# Changing a nanobody one residue at a time against a death-on-curing toxin

The target was a type II toxin-antitoxin system death-on-curing family toxin from Sphingosinicellaceae.

Target sequence: MAEAIALPPLQAILDLHRQSIERFGGSHGLRDSGAVEAALARAEQLLAYGGPDVGIHAVAAAVGYSLAKIRHPFVDGNNRVAWFTMFVILRLNGFYLDAREVDATAVVLGVADGSVDEISLVTFLQANSWRVRA

Starting nanobody, numbered sequentially along the chain: DVQLQASGGGSVQAGGSLRLSCVASQNISDLDGMGWYRQVPGSQRERVALIADDVTRYAGSVEGRFTISRDNAKNSIYLQMNNLKPEDSAVYYCRADKLFKYWGQGTQVTVSS

In silico complex, binder last:
Amino acid sequence: MAEAIALPPLQAILDLHRQSIERFGGSHGLRDSGAVEAALARAEQLLAYGGPDVGIHAVAAAVGYSLAKIRHPFVDGNNRVAWFTMFVILRLNGFYLDAREVDATAVVLGVADGSVDEISLVTFLQANSWRVRA
Amino acid sequence: DVQLQASGGGSVQAGGSLRLSCVASQNISDLDGMGWYRQVPGSQRERVALIADDVTRYAGSVEGRFTISRDNAKNSIYLQMNNLKPEDSAVYYCRADKLFKYWGQGTQVTVSS
């Protein structure tokens, strides 16, 4: 049955950013919509060519890492959007991402500053998500 | 924003039972998940129970003794706490997730030896 991994559409990520700015402040603005598309394309490529061991946590990490470290598509809030996008990807695929706020902040700041690599982000997501869809 | 009101705390003897309630300001069927957390002074809040998509999860220390449930018609979740132990004493918080985390006010549970 539906074991295929679901990804949010581009518009959903743009909406996450808007909501994040409205809630936490910062400047609205999208510098490069192509960068958001590229982050999603990275996940699609991983699913298509990454082999049978590609899991949802690796897919979520690929998108989050791209947004926070590589591409910075928004004027503000790239770190928060990276976190919320990973949350949404995991939730769509039956996992509930739940970490203490201090740990969530630290991991995404670490991704952004280069102290947390993509594999470490996968490990963090695995340790901090619960399977909720039976 | 989701607003939450937790209630039902109190004092009981070890081995006793309490039932906590949490009422949400909006339709809980639209939330990503809800749960109960607890905190003793000087420690971080710890996860006690989670409910999402009718799947429940429990901390190991409470499994078999605590039951989380949901009533969509009343926009509420509950925590039935049986066979309470002194180490269950804490302030209990409910939380709802709809992209962001929303916390209720705490309700004190005190279990005497």

All structures and binding outcomes here were computed predictions, and none was measured in a laboratory.

## 1. D to Y at position 97

Predicted affinity fell steeply from the starting design with D to Y at position 97. The aspartate, in the binder's CDR3 loop, had rested against target Y96 and hydrogen-bonded to it. The mutant could not be placed reliably, perhaps because a bulky ring did not fit there.

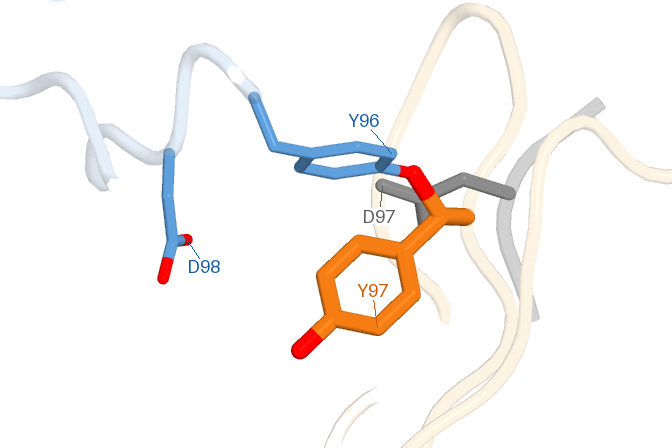
D to Y at position 97, with the old side chain gray, the new one orange, and target Y96 and D98 blue. Throughout, dashed lines are the polar contacts of just the one model drawn; only those that persist from model to model count as bonds in the text.

## 2. Y to L at position 102

With Y to L at position 102, the binder's modelled hold was weaker. The CDR3 tyrosine had lain against target R23 and formed a hydrogen bond with it. The mutant's placement was uncertain, but leucine lacks both the hydroxyl and the aromatic face that suit an arginine.

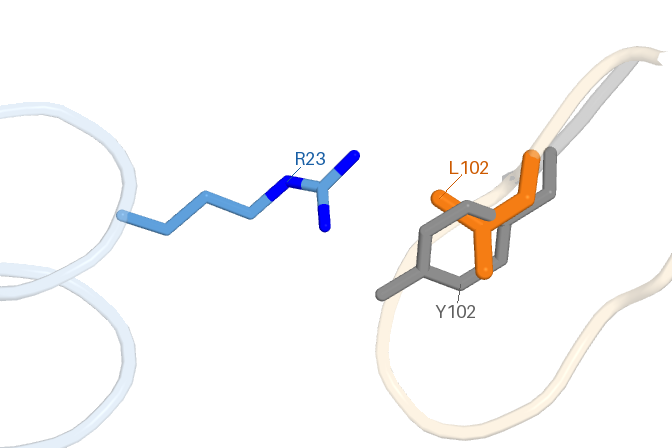
Y to L at position 102, beside target R23.

## 3. G to P at position 33

The mutant with G to P at position 33 was predicted to be a poorer binder. This CDR1 glycine had only grazed target Y96. No dependable complex emerged with proline, whose ring may have constrained the backbone unfavorably.

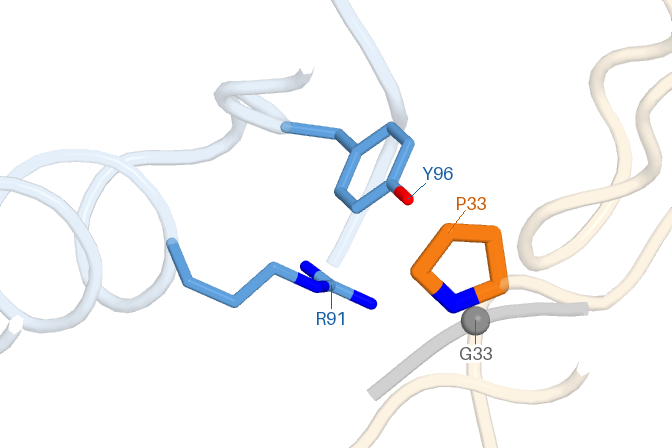
G to P at position 33, with target R91 and Y96.

## 4. A to Y at position 52

For A to Y at position 52, the computed consequence was much worse binding. The small CDR2 alanine had sat against target V132. Tyrosine may have crowded that spot, although the mutant gave no trustworthy arrangement to inspect.

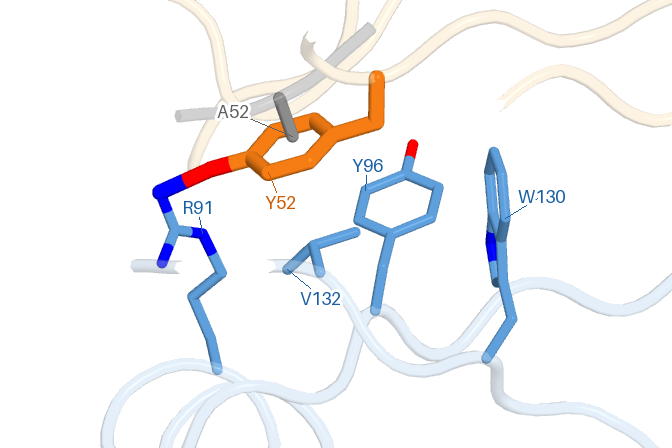
A to Y at position 52, among target R91, Y96, W130 and V132.

## 5. D to Q at position 32

Predicted affinity stayed about level with D to Q at position 32, and the change was not kept. Like aspartate, the CDR1 glutamine touched target F87 and made a backbone hydrogen bond to target R91. It added a hydrogen bond to R91, possibly offset by binder R47 and K101 losing theirs to the target backbone at D98 and A99.

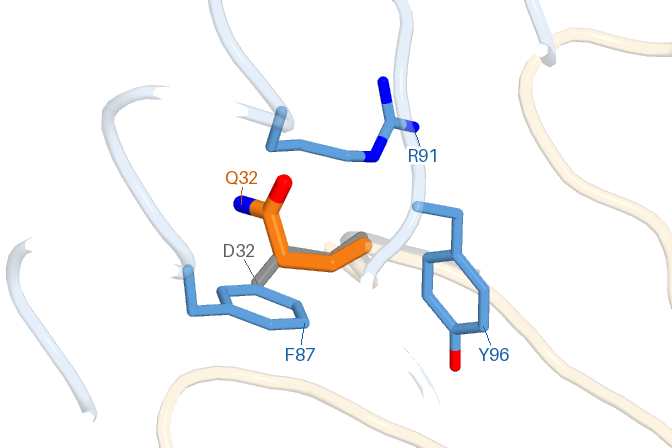
D to Q at position 32, with target F87, R91 and Y96.

## 6. G to A at position 33

With G to A at position 33, the modelled hold was stronger, and this mutant became the working design. Alanine settled against target Y96, which glycine had hardly reached. A methyl group plausibly filled a small gap without proline's backbone constraints.

Elsewhere, binder D32 gained a salt bridge to target R91. The improvement came despite binder D97 approaching the like-charged target D98, binder F100 leaving target S20, and binder R47 and K101 losing hydrogen bonds to the target backbone.

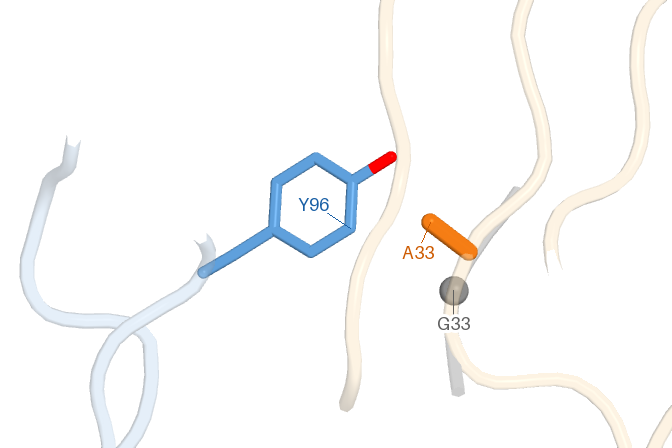
G to A at position 33, beside target Y96.

## 7. D to I at position 97

The mutant with D to I at position 97 was predicted to bind far more poorly than the working design. Isoleucine removed a negative charge near target D98, but its side chain could not replace aspartate's hydrogen bond to target Y96. That loss may have mattered more, though the mutant's binding geometry was unresolved.

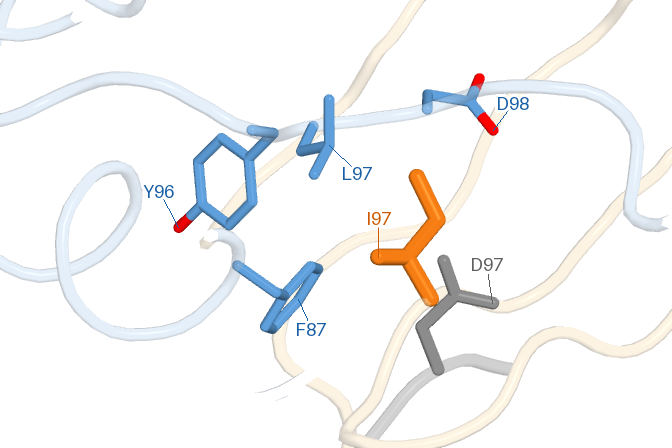
D to I at position 97, with target F87, Y96, L97 and D98.

## 8. R to H at position 57

Changing R to H at position 57 improved computed binding, and H57 joined A33 in the working design. Both arginine and histidine lay against target W130 from CDR2. Binder A52 now also reached target Y96, while binder D32 lost touch with target F87. The compact histidine ring may have let CDR2 sit more snugly on the aromatic surface.

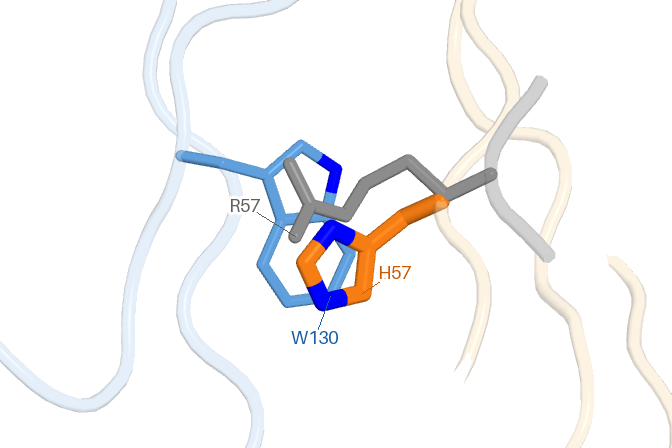
R to H at position 57, beside target W130.

## 9. F to L at position 100

Predicted affinity dropped sharply below the working design with F to L at position 100. The CDR3 phenylalanine had nestled among target Q19, R23, F24 and F84. Leucine kept only R23 and F24, and neighboring binder L99 also lost Q19. This helical patch seemed to prefer a broad, flat ring to a branched side chain.

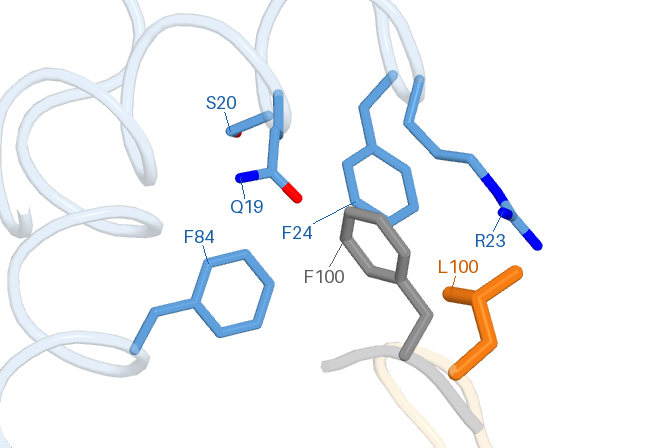
F to L at position 100, among target Q19, S20, R23, F24 and F84.

## 10. D to Q at position 32

With D to Q at position 32, now alongside A33 and H57, the modelled hold was far weaker. In this working design, aspartate formed a salt bridge with target R91, which neutral glutamine cannot make, and the mutant found no reliable placement. The starting design had lacked that bridge, which may explain why it tolerated the same change.

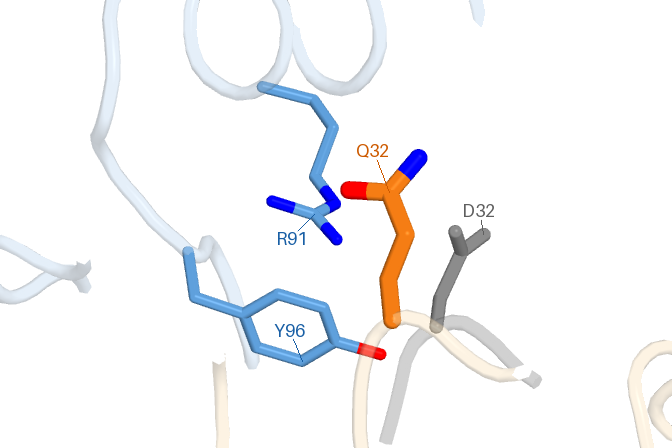
D to Q at position 32, with the mutant overlaid on the earlier design's pose near target R91 and Y96.

## 11. D to T at position 53

The mutant with D to T at position 53 behaved as a weaker binder in the prediction. The CDR2 aspartate had formed a salt bridge with target R91 and leaned on target V132 and R133. Threonine only brushed these residues, again suggesting that negative charge near R91 was useful.

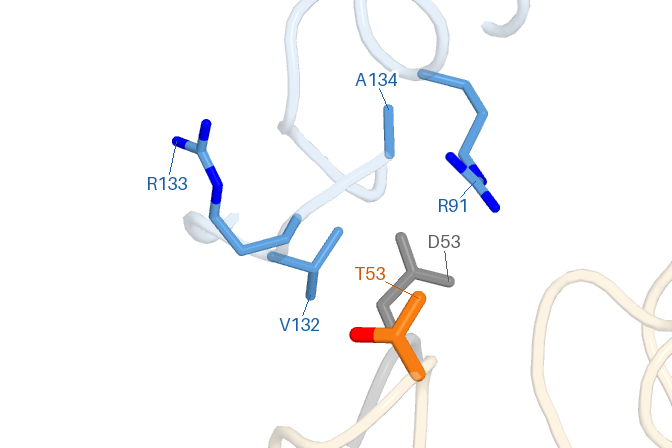
D to T at position 53, with target R91, V132, R133 and A134.

## 12. F to Y at position 100

For F to Y at position 100, the computed result was worse binding. Tyrosine stayed against target R23, F24 and F84, but exchanged packing on target Q19 for a hydrogen bond to its backbone. That bond may not have repaid the cost of taking a hydroxyl out of water.

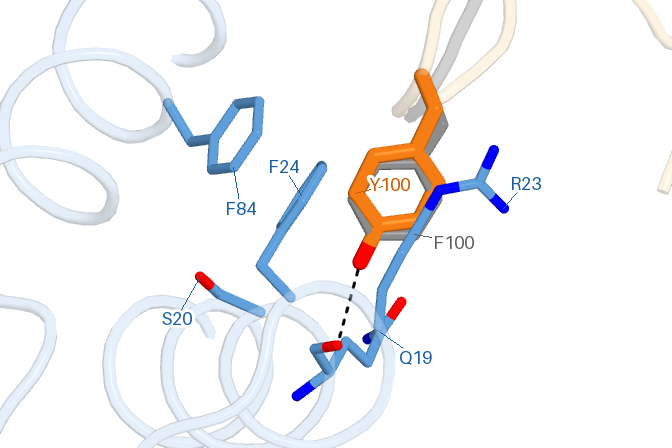
F to Y at position 100, among target Q19, S20, R23, F24 and F84.

## 13. F to G at position 100

Predicted affinity declined with F to G at position 100. Glycine lost target Q19 and R23 and only skimmed F24 and F84. Binder L99 left target L16, and binder D32 lost its salt bridge to target R91 while regaining target F87. Lost packing fit the decline, but did not explain why leucine had fared worse.

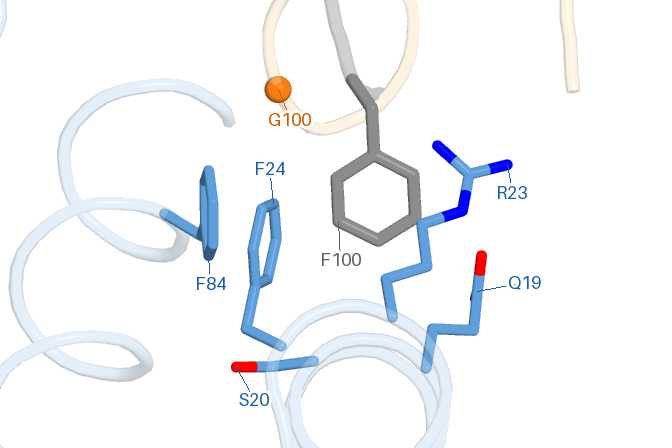
F to G at position 100, with target Q19, S20, R23, F24 and F84.

## 14. D to P at position 97

With D to P at position 97, the expected hold was much weaker, and no convincing complex formed. Proline has no polar side chain to take over aspartate's hydrogen bond to target Y96, and it may also have distorted CDR3.

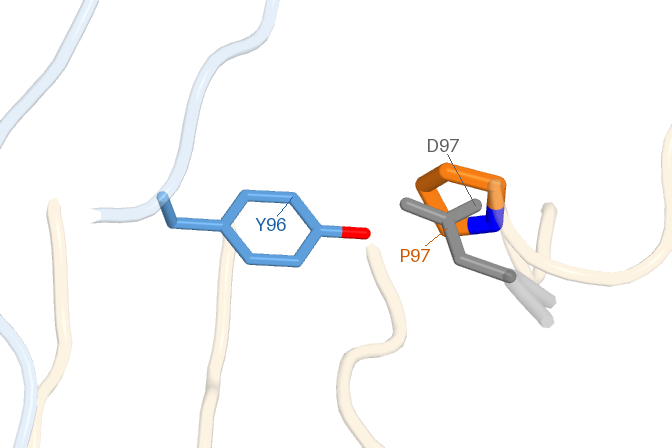
D to P at position 97, with the mutant overlaid on the earlier design's pose near target Y96.

## 15. D to T at position 97

The mutant with D to T at position 97 was predicted to be an improved binder and became the working design. Threonine preserved both the packing and the hydrogen bond with target Y96. Binder D32 gained packing against target F87 and R91, plus a backbone hydrogen bond to R91. Threonine's compact shape and hydroxyl together may have supplied what tyrosine, isoleucine and proline could not.

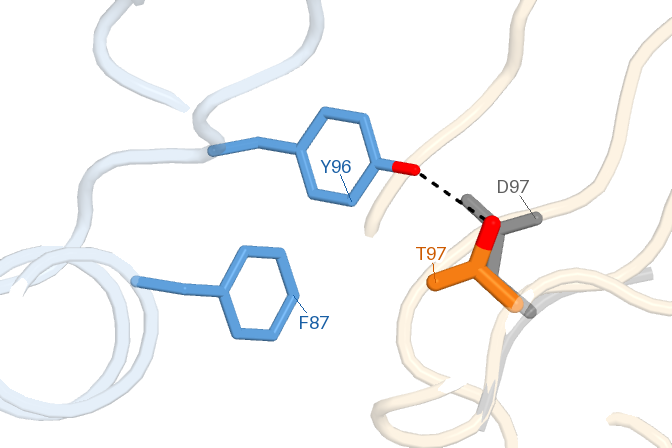
D to T at position 97, with target F87 and Y96.

## 16. T to S at position 97

Changing T to S at position 97 greatly worsened computed binding. Serine still touched and hydrogen-bonded to target Y96, and binder L99 regained target Q19. However, binder D32 lost target F87 and its backbone hydrogen bond to target R91, while binder A52 lost Y96. Threonine's methyl group may therefore have helped position the neighboring loops.

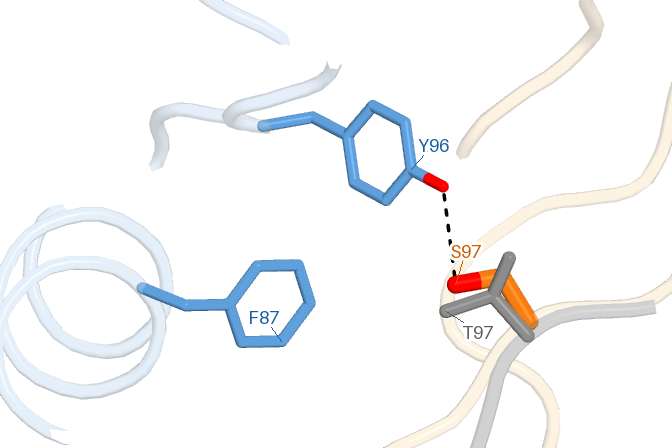
T to S at position 97, with target F87 and Y96.

## 17. S to R at position 29

Predicted affinity was essentially unchanged by S to R at position 29, so the working design kept serine. Neither residue made a lasting target contact from this CDR1 position, which probably left the added charge with little to act on.

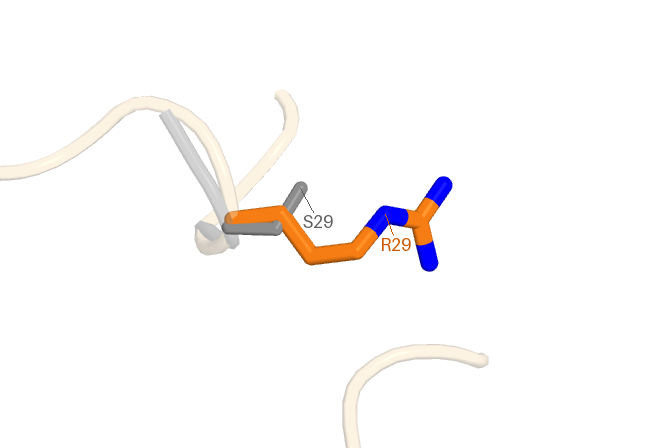
S to R at position 29, with no target residue near enough to draw.

## 18. V to I at position 55

With V to I at position 55, the modelled hold was far weaker. Both CDR2 side chains rested on target V132. Binder T97 gained contact with target F87, but binder A52 lost target Y96 and binder K101 lost a salt bridge to target E101. The extra carbon may have shifted the binder's seating, since the local contact alone did not explain so large a drop.

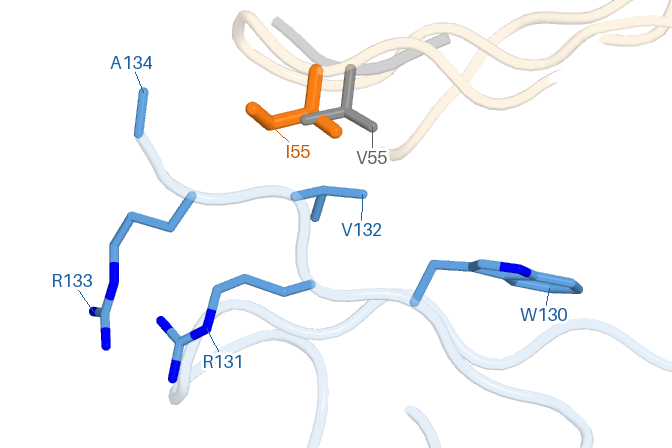
V to I at position 55, with target W130, R131, V132, R133 and A134.

## The resulting design

The best design came from mutant 15 and carried G to A at position 33, R to H at position 57 and D to T at position 97. It was predicted to bind far better than the start, with a confidently modelled interface.

Final sequence: DVQLQASGGGSVQAGGSLRLSCVASQNISDLDAMGWYRQVPGSQRERVALIADDVTHYAGSVEGRFTISRDNAKNSIYLQMNNLKPEDSAVYYCRATKLFKYWGQGTQVTVSS

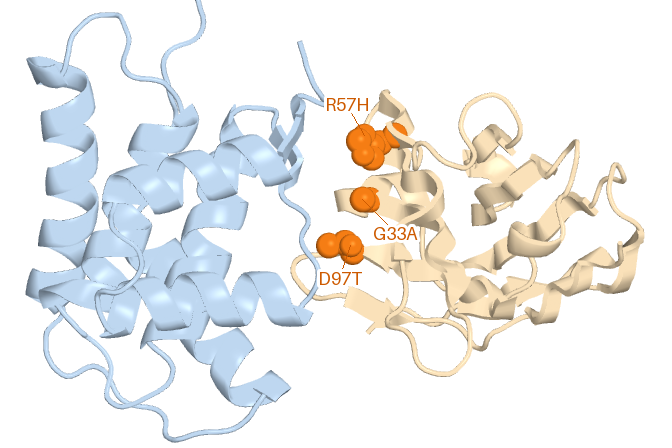
The whole final complex, with the target pale blue, the binder pale orange and the changed side chains as orange spheres.

## What this target wanted from a binder

Around target Y96, the predictions favored compact, closely fitting binder residues: alanine at 33 and 52, and threonine at 97, where both hydroxyl and methyl seemed to matter. Nearby, they preferred histidine to arginine at 57 against target W130, and valine to isoleucine at 55 against target V132.

On the target's helical patch around R23, F24 and F84, they favored aromatic residues, with phenylalanine at binder position 100 and tyrosine at 102. Target R91 was best matched by aspartates at binder positions 32 and 53. Binder R47, R95 and K101 formed salt bridges with target D98, although those positions were never varied.

The predictions argued against added bulk at 52 or 55, proline at 33 or 97, tyrosine, isoleucine or serine at 97, replacing F100 or Y102, and removing an acid once it had paired with target R91.